A tryptophan set in a helix is the most distinctive residue of this site, which spans helices and loops of the target, an oxidoreductase. The binder is a 63-residue minibinder. All structures and binding outcomes here are computed predictions, and none comes from an experiment.

Target sequence: MASTIYDAVGGLPALVRLAHAWHERSLSDPVVAHAFSHGYHPDHTRRLAAYWAEALGGPALYTASVTTESHVVRLHSGNGEHREMDERAVACFESALDDVGLDAEPDLREALVRYFTWATAYMATYHGSADEVPDGLTVPKWSWDGLVGGTDSRPGRPQPQ

Starting binder sequence: PPSEREREAREQILEILERLARALDRYPDEDDMEFLYNSAYVQIALVLAGRDPDGDDFYFLIF

The predicted pose of the binder on its target:
Amino acid sequence: MASTIYDAVGGLPALVRLAHAWHERSLSDPVVAHAFSHGYHPDHTRRLAAYWAEALGGPALYTASVTTESHVVRLHSGNGEHREMDERAVACFESALDDVGLDAEPDLREALVRYFTWATAYMATYHGSADEVPDGLTVPKWSWDGLVGGTDSRPGRPQPQ
Amino acid sequence: PPSEREREAREQILEILERLARALDRYPDEDDMEFLYNSAYVQIALVLAGRDPDGDDFYFLIF
Repeated sequence: MASTIYDAVGGLPALVRLAHAWHERSLSDPVVAHAFSHGYHPDHTRRLAAYWAEALGGPALYTASVTTESHVVRLHSGNGEHREMDERAVACFESALDDVGLDAEPDLREALVRYFTWATAYMATYHGSADEVPDGLTVPKWSWDGLVGGTDSRPGRPQPQ
Repeated sequence: PPSEREREAREQILEILERLARALDRYPDEDDMEFLYNSAYVQIALVLAGRDPDGDDFYFLIF
């Protein structure tokens, strides 16, 4: 087993293919497509792949070239709770994993689903107001063991029910 | 001499490529170079079209 999820998935080329597959699935889902109703950057799928690379143990390409984590969280904030959209976005991600052949690698597939499920919930942390998002956030790092640097004693530990 | 927009585009591209190279912290292989070239291509195209290369991914729920 590779030491990072990033290496195990196949690095940047694999993450770009996965980002494209998820984007296509998302645009085809009538609920999730609403997240893109105001447009998206022309390089969205490479930006997404860069973000996943940074989160999953690869190079910090997103914060080097796109924006800060605080800005990303703010973009996802102040929209209220949107649980159905989030659940469907995760389902789209599961389908995208199968589209790119990761159904053949069940442990890696499970790790990626756990990450994406956690990340979706994390991005909703400040659903009430973007003004509550602190400056200086860093991209959360996710390993085979879950969130890197998390502790059981701290509030906000990412854990699905 | 190049216009202000062309000079701005060149400076942004060089800065981003330098940041990406540092973030890689290794000699780039063929896959790394493809990623860098495609990212730079989009940046160049946006600046030359008079569009913001740092524009947001509006209302994106994930990342």

Each trial makes one or more substitutions in the parent sequence, meaning the best binder design up to that point.

## Trial 1: Position 60

Problem: What happens when p.Phe60Tyr adds a hydroxyl to an aromatic ring in the binder's C-terminal loop?

Solution: Predicted binding is essentially unchanged, and the starting design remains the parent sequence. Neither version can be placed reliably on the target, so the comparison says little about this ring's role.

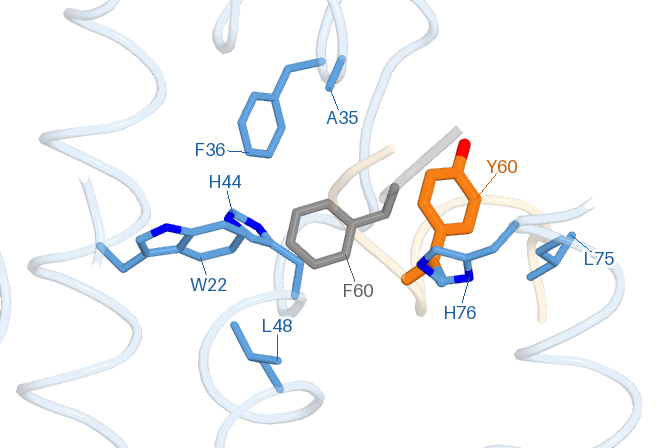
Binder substitution p.Phe60Tyr is shown with the old side chain gray, the new one orange, and target residues including Trp22, Phe36 and His76 blue. Here and below, any dashes link polar atoms that lie close in one sampled model; a bond that most other predictions lack is treated as absent in the text.

## Trial 2: Position 23

Problem: How does the binder respond when p.Ala23Phe puts a large ring on its first helix?

Solution: The substitution is predicted to be harmful and is dropped. The added bulk may be hard to accommodate, but both poses are uncertain and no contact explains the result.

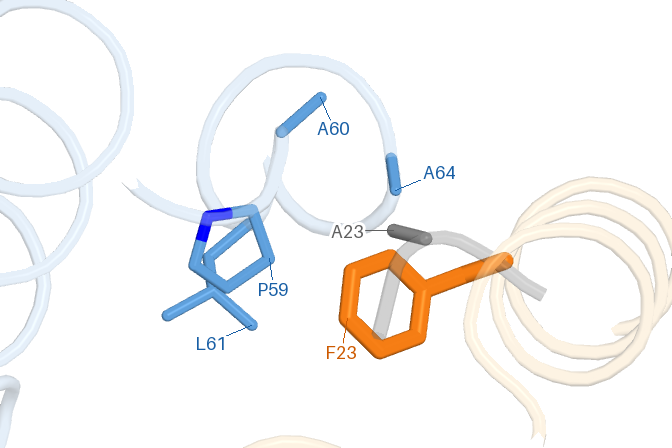
Binder substitution p.Ala23Phe appears with target Pro59, Ala60, Leu61 and Ala64.

## Trial 3: Position 38

Problem: What follows from p.Asn38Glu, which adds a negative charge to the binder's second helix?

Solution: Predicted affinity is about the same, so the parent sequence stays. With no dependable placement before or after, there is no evidence that the carboxylate finds a partner.

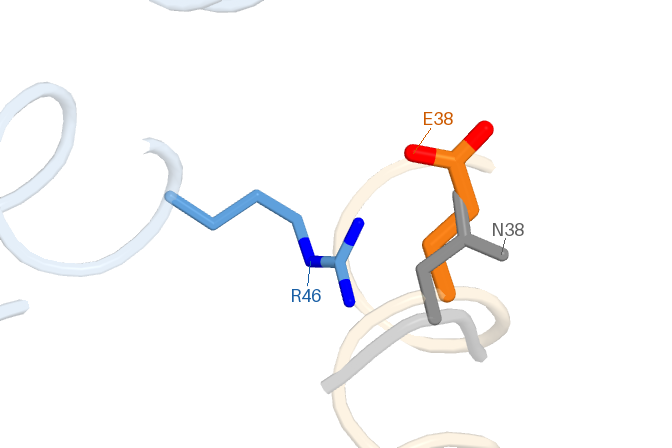
Binder substitution p.Asn38Glu is drawn with target Arg46.

## Trial 4: Positions 27, 39 and 54

Problem: What is the effect of p.Tyr27Phe + p.Ser39Thr + p.Asp54Glu, conservative substitutions in the connecting loop, second helix and C-terminal loop, respectively?

Solution: Predicted binding is improved, and all three enter the parent sequence. The binder now takes a defined pose. Its Thr39 grazes target Asp43 and its Glu54 grazes target Arg47, while Phe27 has no consistent partner. A longer acidic side chain could suit the positive arginine, but these light contacts explain little, and no single substitution can be credited.

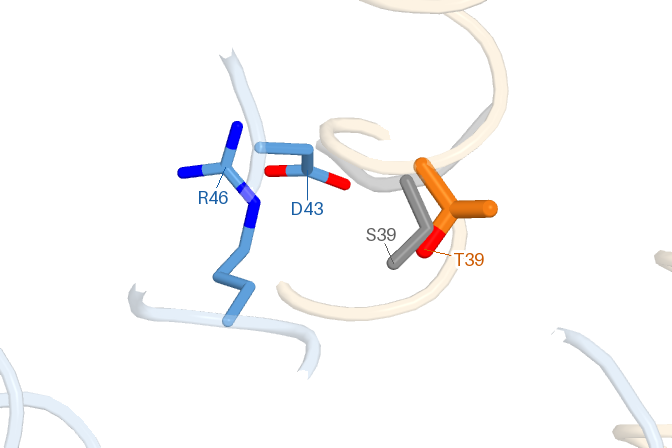
Binder substitution p.Ser39Thr is shown with target Asp43 and Arg46.

## Trial 5: Arginine at 55

Problem: What does p.Gly55Arg do by introducing a long, positive side chain into the C-terminal loop?

Solution: Predicted affinity is far lower, and glycine is retained. Binder Gly55 forms a backbone hydrogen bond with target Arg47, whereas the variant has no reliable pose. Charge repulsion is one possible cause. Another is that the loop needs a backbone shape that only glycine adopts easily.

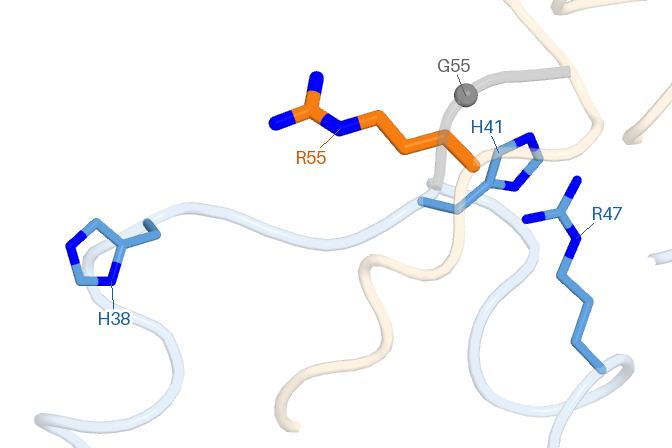
The p.Gly55Arg variant is overlaid on the parent pose, with target His38, His41 and Arg47.

## Trial 6: Asparagine at 55

Problem: How does p.Gly55Asn, with a smaller, neutral side chain, fare at the same position?

Solution: It is predicted to be severely damaging and is discarded. The pose that supports the backbone bond to target Arg47 again becomes uncertain. Charge cannot explain both results, so glycine's flexibility or lack of a side chain is the likelier requirement.

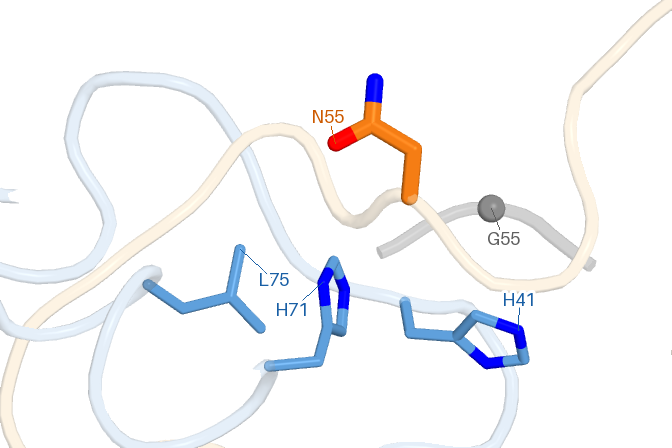
Binder substitution p.Gly55Asn appears with target His41, His71 and Leu75.

## Trial 7: Positions 60, 61 and 62

Problem: What comes of making the binder's tail less hydrophobic with p.Phe60Tyr + p.Leu61Ala + p.Ile62Thr?

Solution: Predicted binding is reduced, and the parent sequence stands. Beforehand, binder Phe60 rests on target His76, binder Leu61 brushes target Trp22 and His76, and binder Ile62 lies against target Phe116 and Thr120. Afterward the binder cannot be placed with confidence. Losing nonpolar surface probably matters, although this trial cannot say at which position.

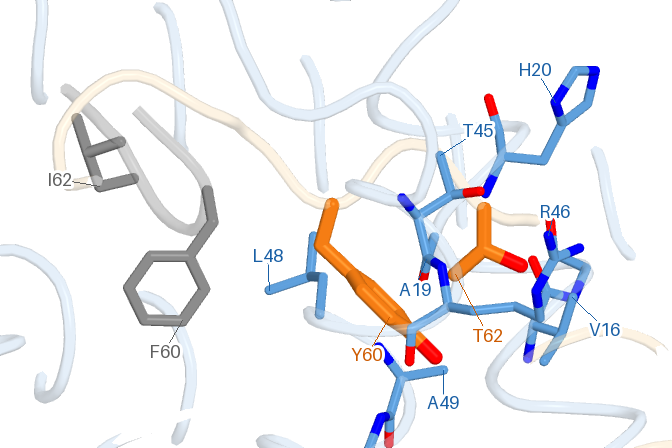
Substitutions p.Phe60Tyr + p.Ile62Thr are overlaid on the parent pose, with target residues including Val16, His20 and Leu48.

## Trial 8: Position 31

Problem: What happens when p.Asp31Glu lengthens an acidic side chain early in the second helix?

Solution: Predicted affinity is much higher, and Glu31 joins the parent sequence. Both side chains contact target Pro13, so the contact changes lie elsewhere. Binder Phe27 gains packing against target Pro59 and Ala60. Binder Arg19 gains contact with target Ser65 but loses a hydrogen bond to the backbone of target Ala64, and binder Leu20 leaves target Leu61 and Ser65. The extra methylene may let the binder settle differently while still reaching Pro13.

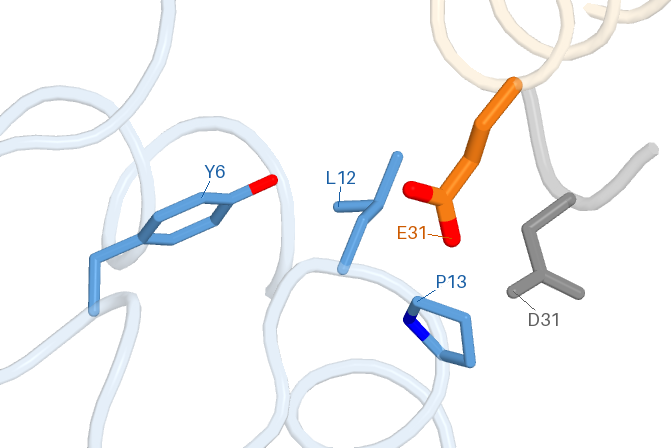
Binder substitution p.Asp31Glu is drawn with target Tyr6, Leu12 and Pro13.

## Trial 9: Positions 32, 42 and 59

Problem: How does p.Asp32Phe + p.Val42Thr + p.Tyr59Ser fare, with two substitutions in the second helix and one in the tail?

Solution: The set is predicted to be tolerated, with no clear gain, and is not kept. Binder Phe32 meets target Pro59 and Leu61 just as aspartate does. Thr42 keeps valine's contact with target Asp43 and adds a hydrogen bond, while binder residue 59 moves from target Leu75 to Phe36. Losses may offset the new bond: binder Phe27 leaves target Ala64, Glu31 leaves target Pro13, and Thr39 loses its hydrogen bond to target Arg46.

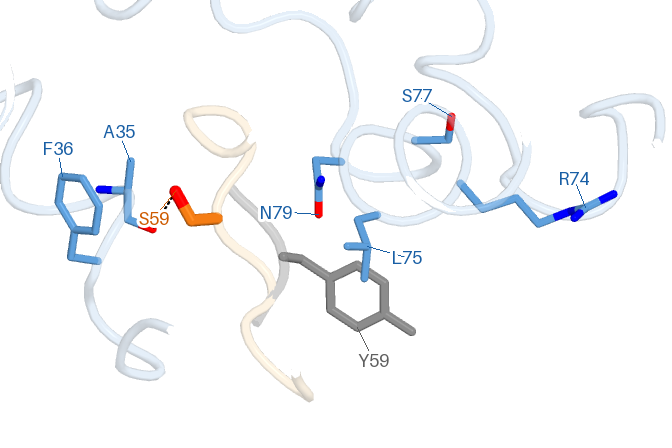
Binder substitution p.Tyr59Ser appears among target residues including Ala35, Phe36 and Leu75.

## Trial 10: Position 62

Problem: What results from p.Ile62Ser, which places a small polar residue near the binder's C terminus?

Solution: Predicted binding is sharply reduced, so isoleucine stays. Binder Ile62 nestles against target Trp22, Ala89 and Phe116 and makes a backbone hydrogen bond to target His76. With serine, no trustworthy pose remains. Serine offers the same backbone groups, so the missing hydrophobic side chain is the probable cause, consistent with the threonine in trial 7.

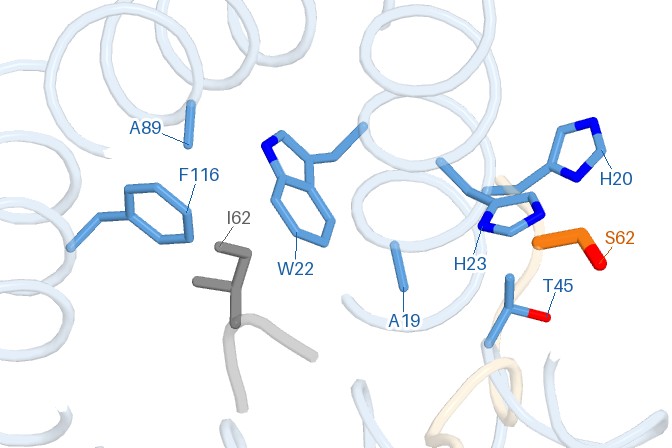
The p.Ile62Ser variant is overlaid on the parent pose, with target residues including Trp22, Ala89 and Phe116.

## Trial 11: Positions 19, 38 and 58

Problem: What is the effect of altering both helices and the tail with p.Arg19Ser + p.Asn38Gln + p.Phe58Trp?

Solution: Predicted affinity is roughly level, and the parent sequence is retained. Binder Arg19 lies against target Ala64 and Ser65, whereas the short serine only skims Ala64. Gln38 makes fuller contact with target Arg46 than asparagine does. Binder residue 58 trades target His38 and Gly39 for the more hydrophobic Leu48 and Val72, and binder Phe60 leaves target Ala35. These gains and losses may cancel.

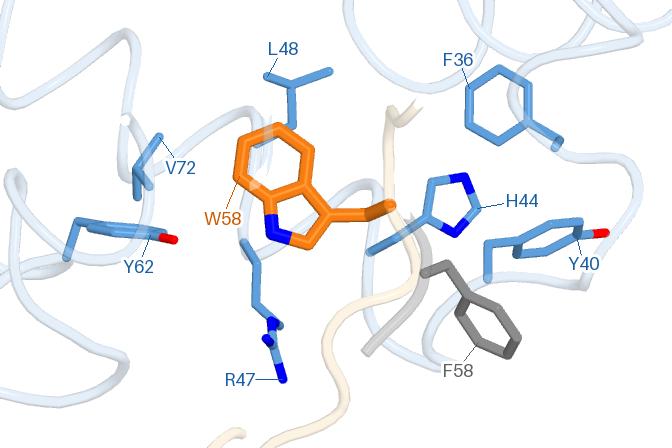
Substitution p.Phe58Trp is shown with the old binder overlaid on the new pose, among target residues including Phe36, Leu48 and Val72.

## Trial 12: Threonine at 38

Problem: What does p.Asn38Thr do by placing a beta-branched residue in the second helix?

Solution: The substitution is predicted to be advantageous and is carried forward. A glancing contact with target Arg46 becomes firmer packing, although binder Asp56 leaves target Leu75 and binder Phe58 leaves target His38. Threonine's methyl group may suit the nonpolar stem of arginine. Glutamine also reaches Arg46 in trial 11 without a net gain, so compact shape may matter, though the accompanying substitutions cloud that comparison.

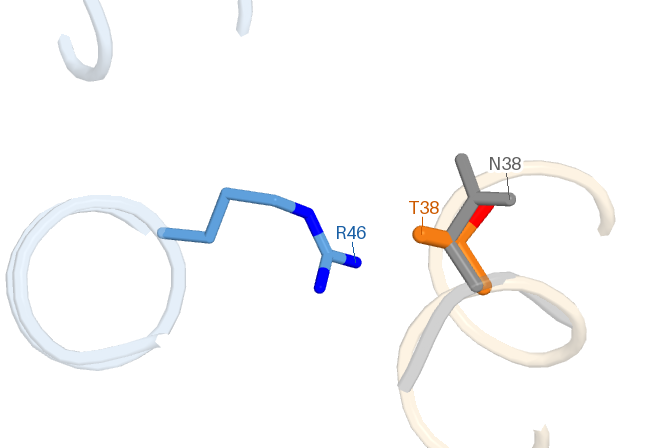
Binder substitution p.Asn38Thr is drawn with target Arg46.

## Trial 13: Positions 26, 59 and 62

Problem: What follows from p.Arg26Gln + p.Tyr59Phe + p.Ile62Leu, which removes a charge from the first helix and reshapes the tail?

Solution: The combination is predicted to be harmless but no better, and is not adopted. Binder residue 26 loses faint contacts with target Ala60 and Ala64. Where Tyr59 brushes target Gly39, Tyr40 and Leu75, Phe59 settles among target Arg47, Leu48, Tyr51, Tyr62 and Val72. Leu62 rests on target Leu75 and His76, giving up isoleucine's backbone bond to His76 and contact with Thr120. Binder Leu61 also leaves target Phe36. A hydrophobic tail appears to have alternative placements of similar merit.

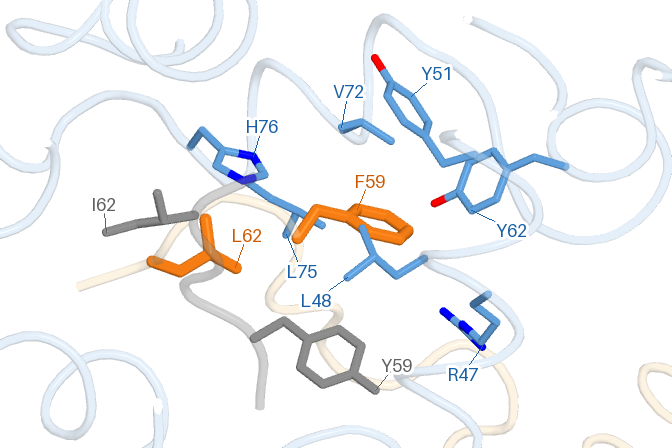
Substitutions p.Tyr59Phe + p.Ile62Leu are shown with the old binder overlaid on the new pose, among target residues including Leu48, Tyr51 and His76.

## Trial 14: Position 61

Problem: What happens when p.Leu61Ala alone shortens a side chain in the tail?

Solution: Predicted binding is about unchanged, and leucine is kept. Binder Leu61 contacts target Phe36 and forms a backbone hydrogen bond to His76, whereas Ala61 meets target Met85 and Asp86 in a shifted pose. Binder Ile62 loses its own bond to His76, and Phe63 leaves target Leu48. In apparent compensation, binder Asp56 reaches target Leu75, while Asp57 hydrogen-bonds to target His44 and lies against Arg47. This tolerance points further toward position 62 as the cause in trial 7.

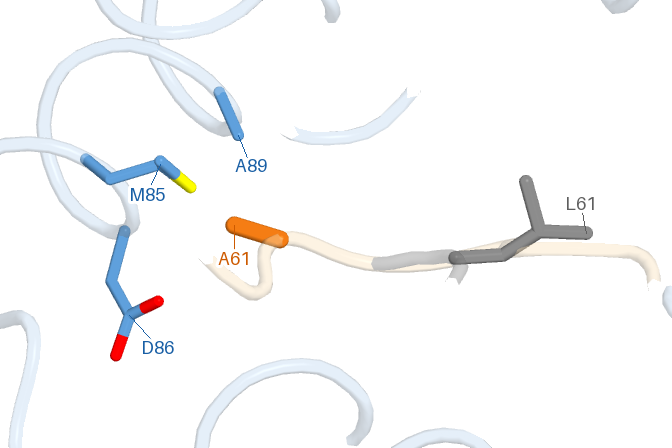
Substitution p.Leu61Ala is shown with the old binder overlaid on the new pose, beside target Met85, Asp86 and Ala89.

## Trial 15: Positions 36, 42 and 59

Problem: How does the binder respond to p.Leu36Gln + p.Val42Met + p.Tyr59Glu, spread over the second helix and tail?

Solution: The set is predicted to be very harmful and is rejected. Binder Gln36 still meets target Leu61, and Met42 keeps target Asp43 while adding Pro42. Glu59 loses tyrosine's light contacts with target Gly39, Tyr40 and Leu75. Elsewhere, binder Asp32 leaves target Pro59 and Phe63 gains target Thr120. Setting a polar amide against leucine could be costly, as could adding charge to an already acidic loop, but neither effect is isolated.

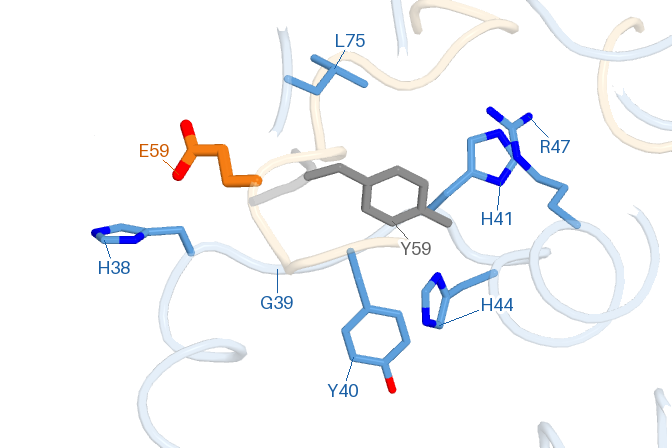
Binder substitution p.Tyr59Glu appears with target residues including Gly39, Tyr40 and Leu75.

## Trial 16: Position 18

Problem: What comes of removing a negative charge from the first helix with p.Glu18Ala?

Solution: The substitution is predicted to be tolerated without benefit, so the parent sequence stands. Neither side chain consistently touches the target, which probably explains the indifference. Farther away, binder Asp57 gains target Gly39 and binder Leu61 loses target Phe36.

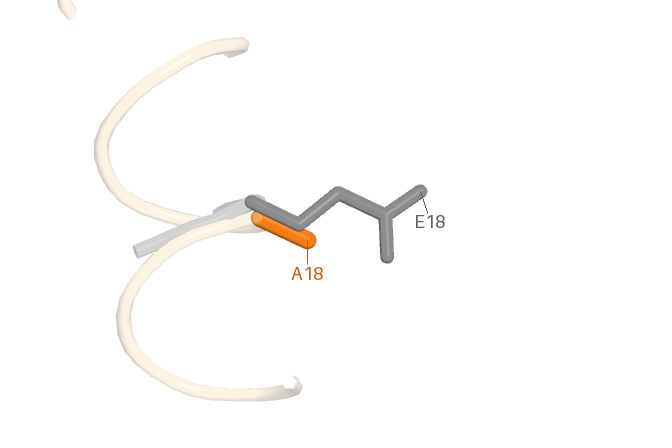
Binder substitution p.Glu18Ala is shown with no target residue near enough to draw.

## Trial 17: Tryptophan at 23

Problem: What is the effect of p.Ala23Trp, which puts an indole ring on the first helix?

Solution: Predicted affinity is lower, and alanine remains. Despite its size, tryptophan only grazes target Ala64, as alanine does. Meanwhile, binder Arg19 loses its hydrogen bond to the backbone of target Ser65, Glu54 loses its backbone bond to target Arg47, and binder Leu61 leaves target Phe36. Together with phenylalanine in trial 2, this suggests that bulk here disturbs the fit.

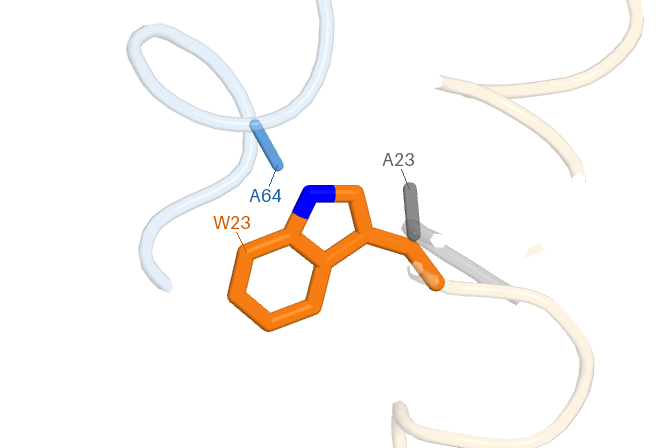
Binder substitution p.Ala23Trp is drawn with target Ala64.

## Trial 18: Position 58

Problem: What happens when p.Phe58Met exchanges a ring in the tail for a flexible nonpolar chain?

Solution: Predicted binding is effectively unchanged, and the substitution is not kept. Binder Met58 rests more fully on target Tyr40 than phenylalanine does, to no evident advantage. An aromatic ring seems dispensable here.

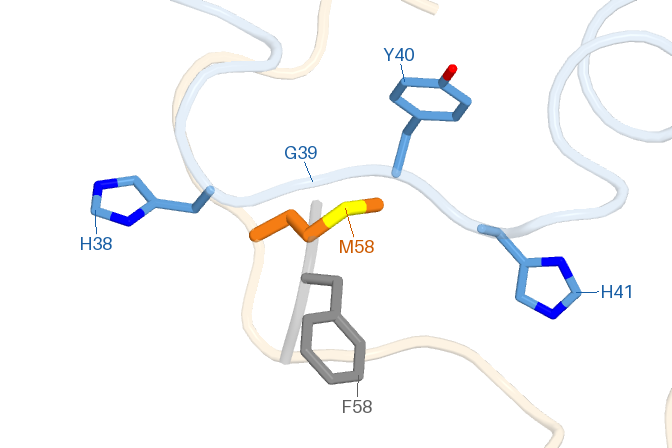
Binder substitution p.Phe58Met appears with target His38, Gly39, Tyr40 and His41.

## What the predictions favor

The best design comes from trial 12 and carries p.Tyr27Phe + p.Asp31Glu + p.Asn38Thr + p.Ser39Thr + p.Asp54Glu. Its predicted binding is greatly improved over the start, and its interface is modelled with confidence.

Final binder sequence: PPSEREREAREQILEILERLARALDRFPDEEDMEFLYTTAYVQIALVLAGRDPEGDDFYFLIF

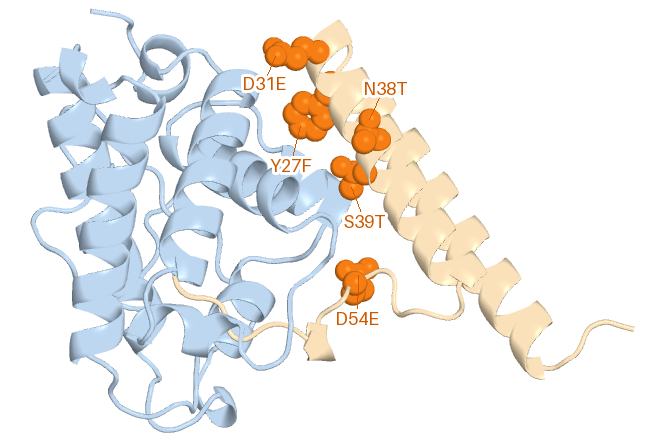
The whole final complex is shown with the target pale blue, the binder pale orange, and side chains that differ from the start as orange spheres.

Along the binder's helical body, the predictions favor glutamate at 31, against target Pro13, and threonine at 38, against target Arg46. These are the gains traced to single substitutions. In the modelled interface, nonpolar Phe27, Phe35 and Leu36 gather around target Leu61, Thr39 hydrogen-bonds to target Arg46, and Arg19 and Gln43 bond to the backbone of target Ser65, though none of these is tested alone.

In the C-terminal loop, the predictions favor glycine at 55, next to the backbone bonds that Pro53 and Glu54 make with target His41 and Arg47. They also favor a hydrophobic residue such as isoleucine at 62, where the tail's backbone bonds to target His76 and neighboring Phe63 covers target Leu48 and Met123. Binder positions 18, 58 and 61 appear more forgiving. The changes to avoid, by these predictions, are a large aromatic at 23, a side chain at 55, a small polar residue at 62, and the combination of Gln36, Met42 and Glu59.